# Side-chain replacements in a minibinder against a DUF6968 protein

The target was a DUF6968 domain-containing protein from Alphaproteobacteria.

Target sequence: MAFVERTFSAPEGEVLAHFEAPYLAPGGEYRCRWRIQWPDRISSQETAGIDSIQALMLAMRRARLDLEQSDCLKAGTLTYLDQTDLDLPPGWGLGPLYDSGRPPVE

Starting binder sequence: SKEERLKYILKEFEKAYEAVSKKLEEKFKGDPEELKNLKELLEKLKEKAKKETDPNKIQMMIDTLEIARRHPEVSKKMLEAVLNLD

The two are predicted to dock like this:
């Protein structure tokens, strides 16, 4: 069950970003599962954080990176509200709260 | 290219790995058994990263290393967690 989600448009169909509610794992860390449902595949991972907000924030960053690596975004055909700005936290690095990581690609 | 991105992210992983290793050596200087255990977890993570081909998964490992560097008191918990997330 999604806690929060966003739908994107692609030529092959809708792409759904889906985040489950962060939960306390038996080891004492918080985990958050993110999922990208493409028309032809699903990408999914869990992230781990010290608290539920960190786990969710990291899940959004990892999902953003998955979307950024797609051929659809590279081609300019993956959109949110008719724009290529996906309005998600930056996918590379931990962002301004930690360190700025930049991919090597131009 | 995907291979250039993977090479870049592995280089970033190595930087994070070295920074955490130095931090843990300082923090746990007085507890050599715990330091040994933490170094074993770090080495397991390094071996996992070398086998990984998905830059997103390597970035997740970097996330964990940065958390452990900033908060060494939870480093064992976080390193164990990331080794079990795959």
């Amino acid at each position: 069950m999604a806690f929060v989600e966003r739908t994107f448009s692609a030529p092959e169909g809708e792409v759904l970003a889906h985040f489950e509610a962060p939960y306390l794992a038996p080891g004492g860390e918080y985990r958050c599962r993110w999922r990208i449902q493409w028309p032809d595949r699903i990408s999914s991972q869990e992230t781990a954080g010290i608290d539920s907000i960190q786990a969710l924030m990291l899940a959004m960053r990892r999902a953003r990176l998955d979307l950024e690596q797609s051929d659809c975004l590279k081609a300019g055909t993956l959109t949110y509200l008719d724009q290529t700005d996906l309005d998600l936290p930056p996918g590379w690095g931990l962002g301004p709260l930690y360190d700025s990581g930049r991919p090597p690609v131009e | 290219s995907k291979e250039e991105r993977l090479k870049y992210i592995l280089k970033e992983f190595e930087k994070a790995y070295e920074a955490v290793s130095k931090k843990l050596e300082e923090k746990f200087k007085g507890d050599p058994e715990e330091l040994k255990n933490l170094k074993e977890l770090l080495e397991k993570l390094k071996e996992k990263a070398k086998k990984e081909t998905d830059p997103n998964k390597i970035q997740m490992m970097i996330d964990t290393l940065e958390i452990a560097r900033r908060h060494p008191e939870v480093s064992k918990k976080m390193l164990e967690a990331v080794l079990n997330l795959d």

All structures and binding outcomes reported here were computed, not measured.

## 1. E4Q, N56L and Q59R

In the E4Q/N56L/Q59R variant, the binder's predicted hold on the target was far weaker than at the start. Binder Asn56 had hydrogen-bonded to target Arg62 and, like Gln59, rested against target Arg62 and Leu65, while binder Glu4 had no lasting contact. The variant could not be placed reliably. Leucine's inability to form side-chain hydrogen bonds may have contributed, but no replacement was isolated.

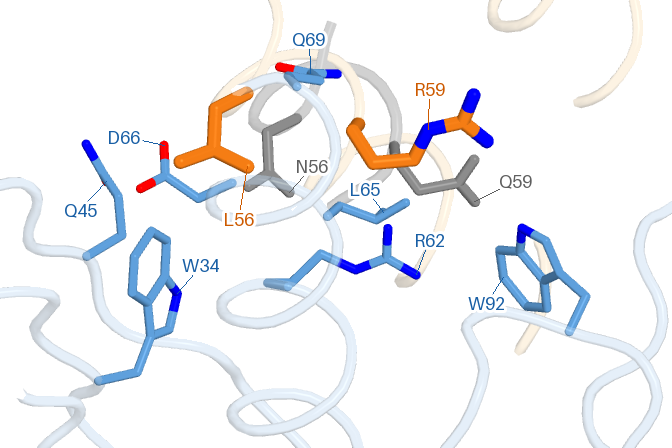
Q59R and N56L near target Arg62 and Leu65, with old side chains in gray, new ones in orange and target residues in blue. These views use one predicted model apiece and draw its polar contacts as dashes; only those that persist from model to model count as bonds in the text.

## 2. D63E

With D63E present, the binder's hold was predicted to loosen. In binder helix 3, Asp63 had touched target Leu58 and formed a salt bridge with Arg62. The longer glutamate reached target Arg61 as well, but the binder shifted and its Asn56 lost the hydrogen bond to the target's Arg62 backbone. That disturbance may have outweighed the added charge pairing.

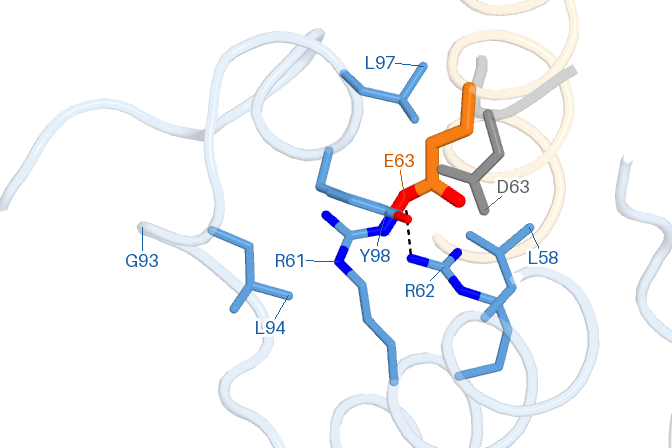
D63E beside target Leu58, Arg61 and Arg62.

## 3. R5A, Q59E and L85Y

The R5A/Q59E/L85Y variant showed reduced predicted binding. Alanine removed the positive charge of binder Arg5 from the vicinity of target Lys74, in principle a benefit. However, the binder also gave up Gln59 and Leu85, the latter a loop residue lying against target Arg31, Glu46 and Thr47. Without a dependable model of the complex, the cause remained open.

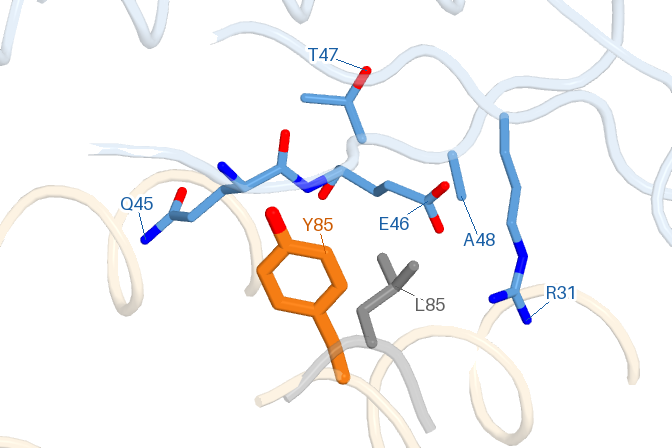
L85Y, overlaid on the earlier design's pose, near target Arg31, Glu46 and Thr47.

## 4. Q59I, E66H and K77E

The predicted effect of Q59I, E66H and K77E on affinity was strongly detrimental. Binder Glu66 had only grazed target Leu94, whereas Lys77, in binder helix 4, had hydrogen-bonded to the target's Gly28 backbone and touched Glu29. No trustworthy binding arrangement emerged. Placing an acid beside target Glu29 and losing the amide of binder Gln59 were both plausible costs.

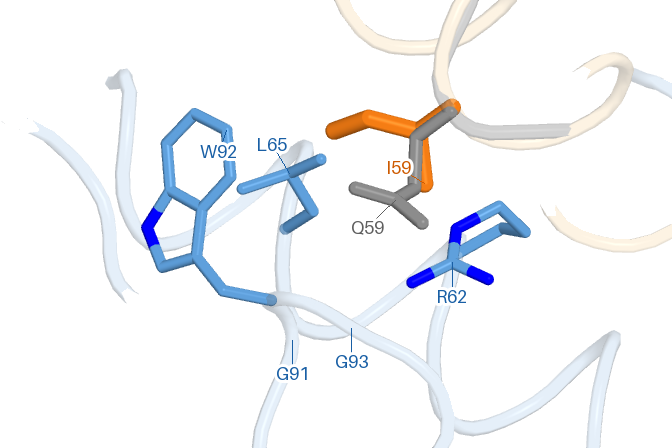
Q59I, overlaid on the earlier design's pose, near target Arg62, Leu65 and Trp92.

## 5. D63K and L85V

D63K with L85V seemed to diminish computed affinity sharply, and the starting design remained the parent sequence. The variant's position on the target was uncertain. Lysine presumably turned the attraction between binder Asp63 and target Arg62 into repulsion, while the shorter valine may have fallen short of target Arg31, Glu46 and Thr47.

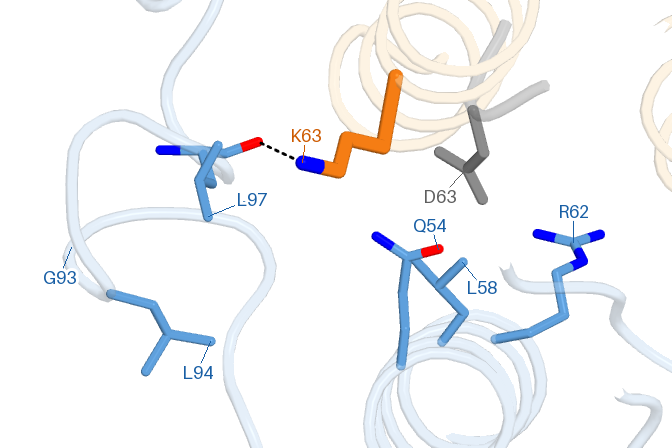
D63K near target Leu58 and Arg62.

## 6. M60Q, D63E and K77M

The net result of M60Q, D63E and K77M was improved predicted binding, and this variant became the parent sequence. Binder Met60 had scarcely met the target, but Gln60 hydrogen-bonded to the backbone of target Glu46. Binder Glu63 paired with target Arg61 and Arg62. Binder Met77 stayed against target Gly28 and Glu29, without the lysine's hydrogen bond. Because D63E alone had been unfavorable, the gain probably depended on one or both accompanying replacements.

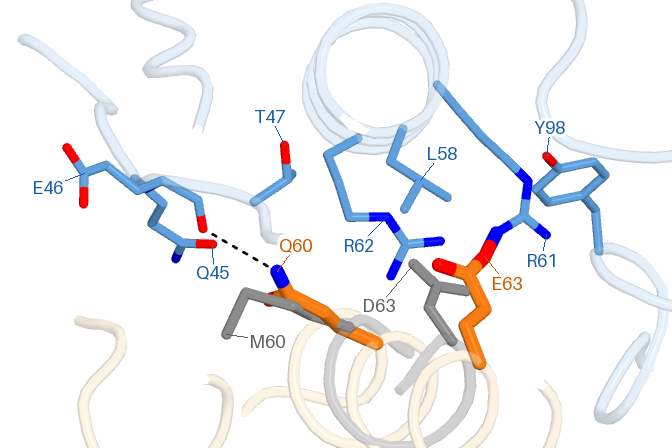
D63E and M60Q with target Glu46, Arg61 and Arg62.

## 7. Q59I and A81D

In the Q59I/A81D variant, the modelled hold was far weaker than that of the new parent sequence. Binder Gln59 had lain against target Arg62 and Trp92 and hydrogen-bonded to the Ser100 backbone, which an isoleucine side chain cannot do. Binder Ala81 had touched target Glu29, where aspartate would risk repulsion. Neither explanation could be checked, as no reliable complex was obtained.

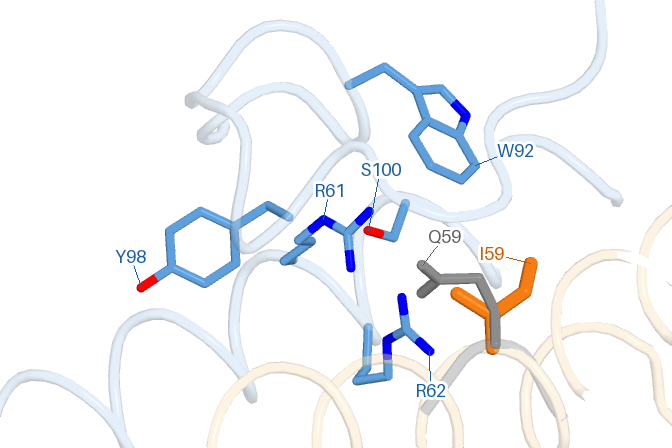
Q59I, overlaid on the earlier design's pose, near target Arg62, Trp92 and Ser100.

## 8. Q59K, I67Y and M78W

With Q59K, I67Y and M78W present, the hold was expected to loosen greatly. Binder Ile67 had fitted against target Ile50, Gln54 and Leu97, and binder Met78 against target Ala48 and Gly49. The variant had no well-defined placement. The aromatic rings may have been too bulky, and binder Lys59 may have been repelled by target Arg62.

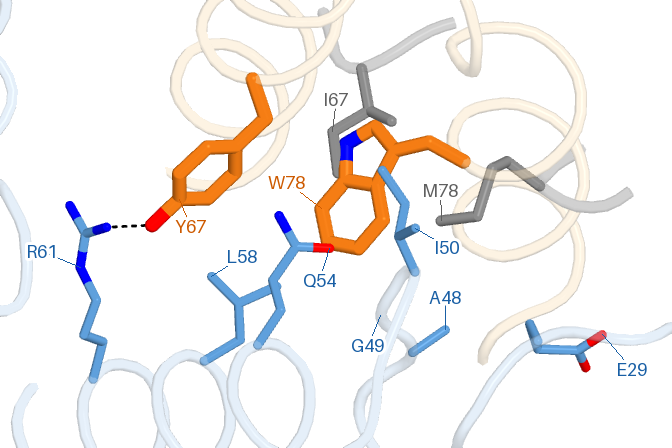
M78W and I67Y near target Ala48, Gly49, Ile50 and Gln54.

## 9. E66N

The E66N variant showed essentially unchanged predicted binding and was not retained. Glu66, in binder helix 3, had leaned on target Leu97, while the shorter, neutral asparagine only brushed the target's Pro96 to Ser100 stretch. Binder Gln59 gained a hydrogen bond to the target's Gly91 backbone, and binder Asp86 lost a salt bridge to target Arg33. Such changes may have roughly cancelled.

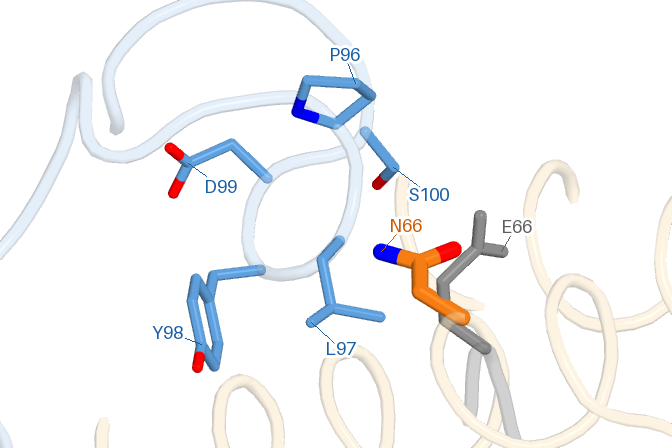
E66N alongside target Pro96 to Ser100.

## 10. L85E

The computed effect of L85E on affinity was detrimental. Near the binder's C-terminus, Leu85 had covered target Arg31, Glu46 and Thr47, but glutamate kept only a marginal contact with Glu46. Although polar, this patch apparently suited a hydrophobic side chain lying along its carbon atoms better than an additional acid.

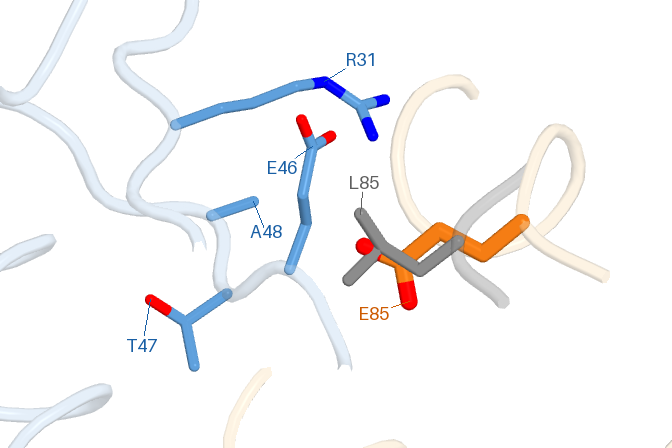
L85E near target Arg31, Glu46 and Thr47.

## 11. P55I

P55I seemed to enhance predicted affinity and was carried forward. Pro55, early in binder helix 3, had only skimmed target Gln69, whereas isoleucine settled against target Trp92. Binder Tyr8 also met that tryptophan, and binder Asp54 gained a hydrogen bond to target Gln45. Better burial of the large indole ring was a likely source of the gain.

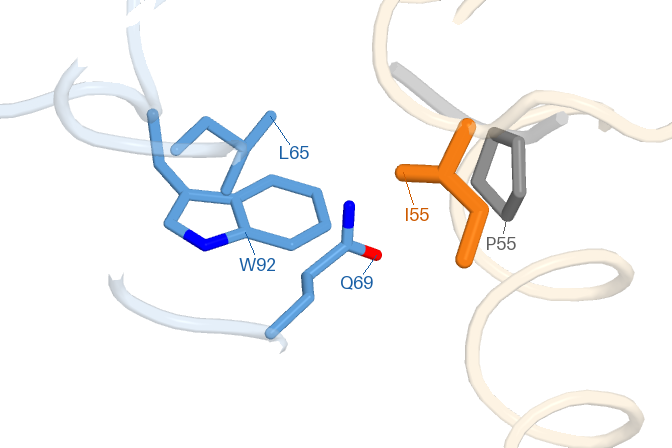
P55I with target Leu65, Gln69 and Trp92.

## 12. I62M, E66A and A81N

The net result of I62M, E66A and A81N was poorer predicted binding. Binder Met62 made fuller contact with target Leu94 than isoleucine had, binder Ala66 kept target Leu94 and added Tyr98, and binder Asn81 added a hydrogen bond to target Glu29. These local gains did not explain the decline. One possible cost was the lost hydrogen bond between binder Arg70 and the target's Tyr98 backbone.

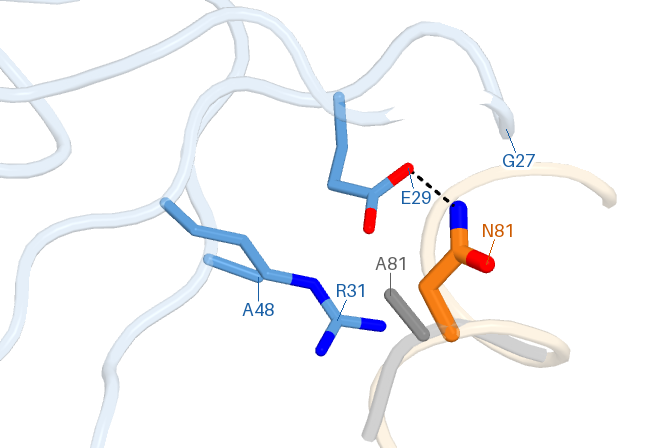
A81N near target Glu29 and Arg31.

## 13. Y8A, N56Y and E66K

In the Y8A/N56Y/E66K variant, the predicted hold was far weaker. Binder Tyr56 lay against target Leu65 and Gln69 without the asparagine's hydrogen bonds to Arg62, and binder position 66 moved from target Leu94 to Ser100. Binder positions 8, 9 and 55 all lost contact with target Trp92. Both polar and hydrophobic anchoring thus appeared to suffer, though the replacements' shares could not be separated.

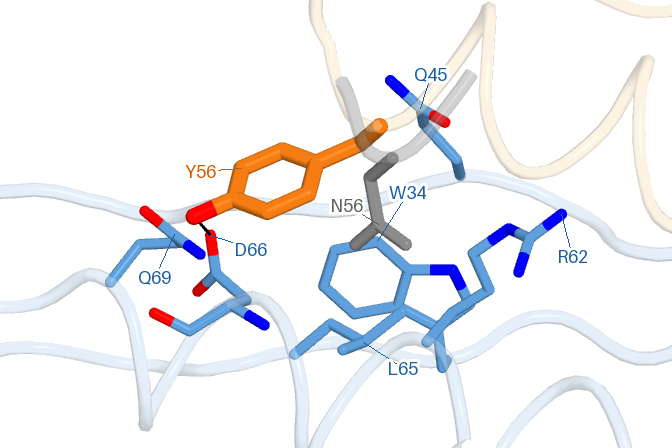
N56Y near target Arg62, Leu65 and Gln69.

## 14. R5E and V74H

With R5E and V74H present, the hold was predicted to tighten, and both entered the parent sequence. In binder helix 1, Arg5 had sat near the like charge of target Lys74, whereas Glu5 hydrogen-bonded to target Gln69 and touched Trp92. In a binder loop, His74 kept the valine's contact with target Ile50. The contacts pointed toward the charge reversal, but neither replacement was tested alone.

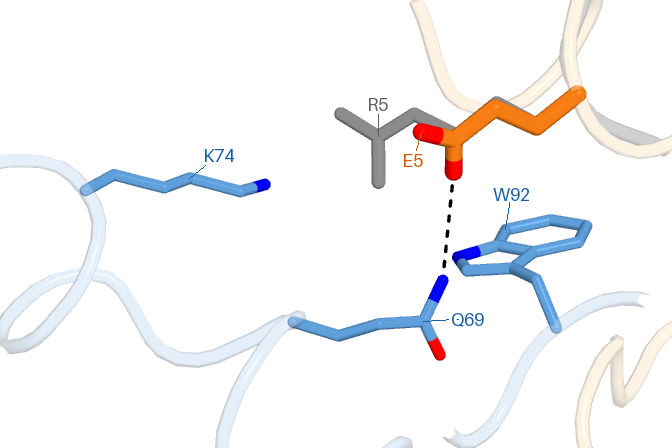
R5E with target Gln69, Lys74 and Trp92.

## 15. N56Y

The N56Y variant showed greatly reduced predicted binding. Binder Tyr56 hydrogen-bonded to target Gln69 but gave up the asparagine's contacts with Arg62 and Leu65. Binder Glu5, Tyr8 and Ile55 also parted from target Trp92. This single replacement suggested that the small amide, by bonding to target Arg62 and its backbone, kept the surrounding interface aligned.

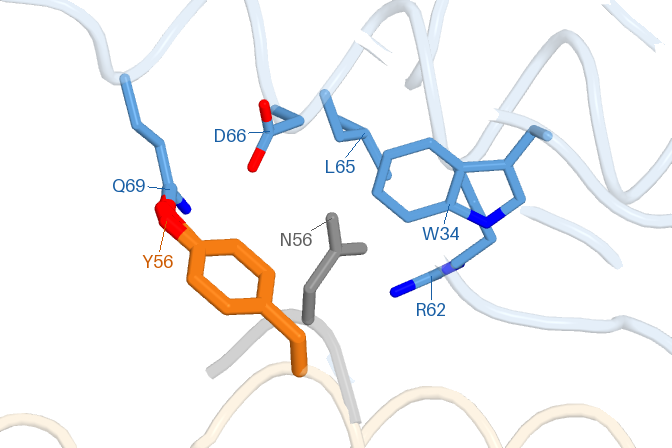
N56Y among target Arg62, Leu65, Asp66 and Gln69.

## 16. N56Y, K57R and E63D

The expected effect of N56Y, K57R and E63D on affinity was severely detrimental. The binder shifted, and its Tyr56 again bonded to target Gln69 instead of Arg62. Binder Arg57 hardly reached target Gln45, where lysine had rested, and binder Asp63 kept the salt bridge to target Arg61 but lost Arg62 and Leu58. Given step 15, N56Y could have sufficed to cause the decline.

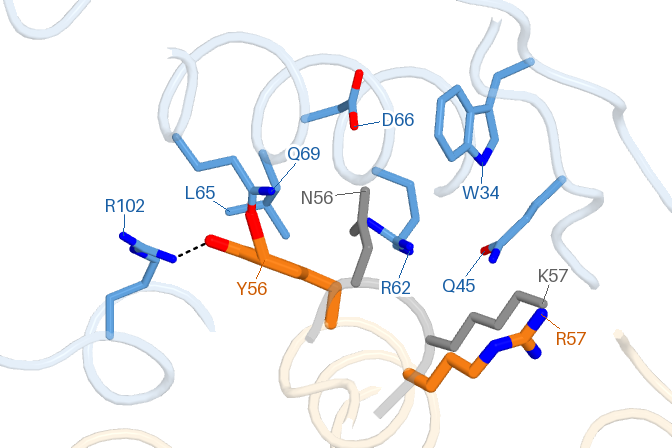
N56Y and K57R near target Gln45, Arg62 and Gln69.

## 17. I67M

I67M seemed to diminish modelled affinity. In binder helix 3, Ile67 had contacted target Ile50, Gln54 and Tyr98. Methionine kept Tyr98 but traded the others for Leu58, and binder Met77 also lost target Ile50. New hydrogen bonds from binder Gln60 and His71 did not compensate, suggesting that the branched isoleucine's fit around target Ile50 mattered more.

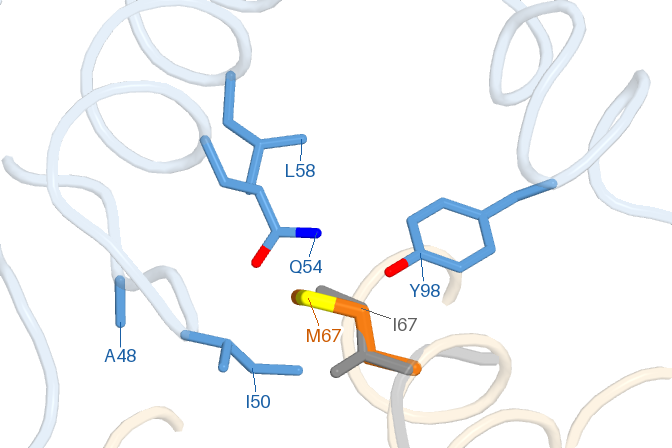
I67M with target Ile50, Gln54, Leu58 and Tyr98.

## 18. N56W and E66L

The net result of N56W and E66L was much poorer predicted binding. Binder Trp56 touched target Leu65, Gln69 and Trp92 but bonded to Arg62 only through its own backbone. Binder Leu66 stayed on target Tyr98 and exchanged Leu94 for Asp99. As in step 15, binder Glu5, Tyr8 and Ile55 left target Trp92, implicating bulk at position 56 without excluding a role for E66L.

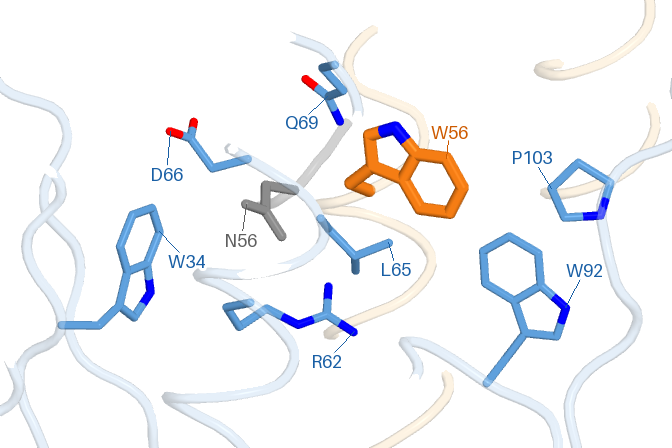
N56W near target Arg62, Leu65, Gln69 and Trp92.

## The final design and the target's preferences

The best design came from step 14. It carried R5E, P55I, M60Q, D63E, V74H and K77M, had a confidently modelled interface, and was predicted to bind far better than the starting design.

Final binder sequence: SKEEELKYILKEFEKAYEAVSKKLEEKFKGDPEELKNLKELLEKLKEKAKKETDINKIQQMIETLEIARRHPEHSKMMLEAVLNLD

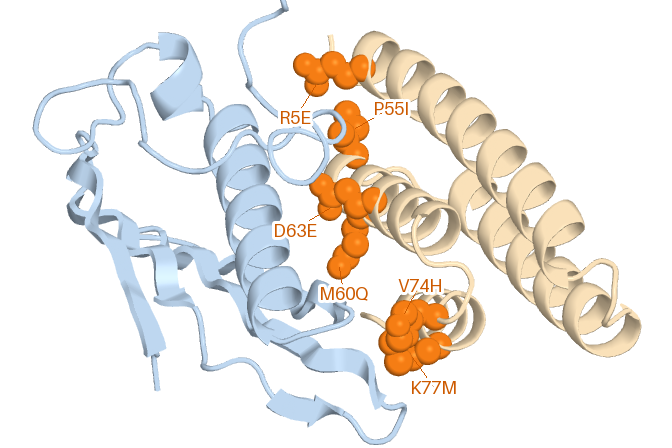
The final complex, with the target in pale blue, the binder in pale orange and side chains that differ from the start as orange spheres.

The predictions favored a binder whose helix 3 met target Arg62 with compact polar groups and negative charge. Binder Asn56 had the clearest support. Binder Glu63 paired with target Arg61 and Arg62, but was favorable only when introduced with Gln60 and Met77. Glutamine also appeared preferable at binder position 59, since every variant lacking it lost a reliable placement, although all carried other replacements.

Around this center, the predictions favored close hydrophobic contact. Binder Ile55, Tyr8 and Ile9 gathered on target Trp92, branched binder Ile67 and the methionines at 77 and 78 met target Ile50, and binder Leu85 covered target Arg31, Glu46 and Thr47. Glutamate at binder position 5, introduced with His74, avoided a like charge near target Lys74, while binder position 66 tolerated asparagine.

The predictions argued against aromatic residues at binder position 56, methionine at 67 and glutamate at 85. Less directly, they disfavored positive charge facing target Arg62 and negative charge facing target Glu29. New contacts generally did not pay when they came at the expense of the hydrogen bonds to target Arg62 or the cluster around target Trp92.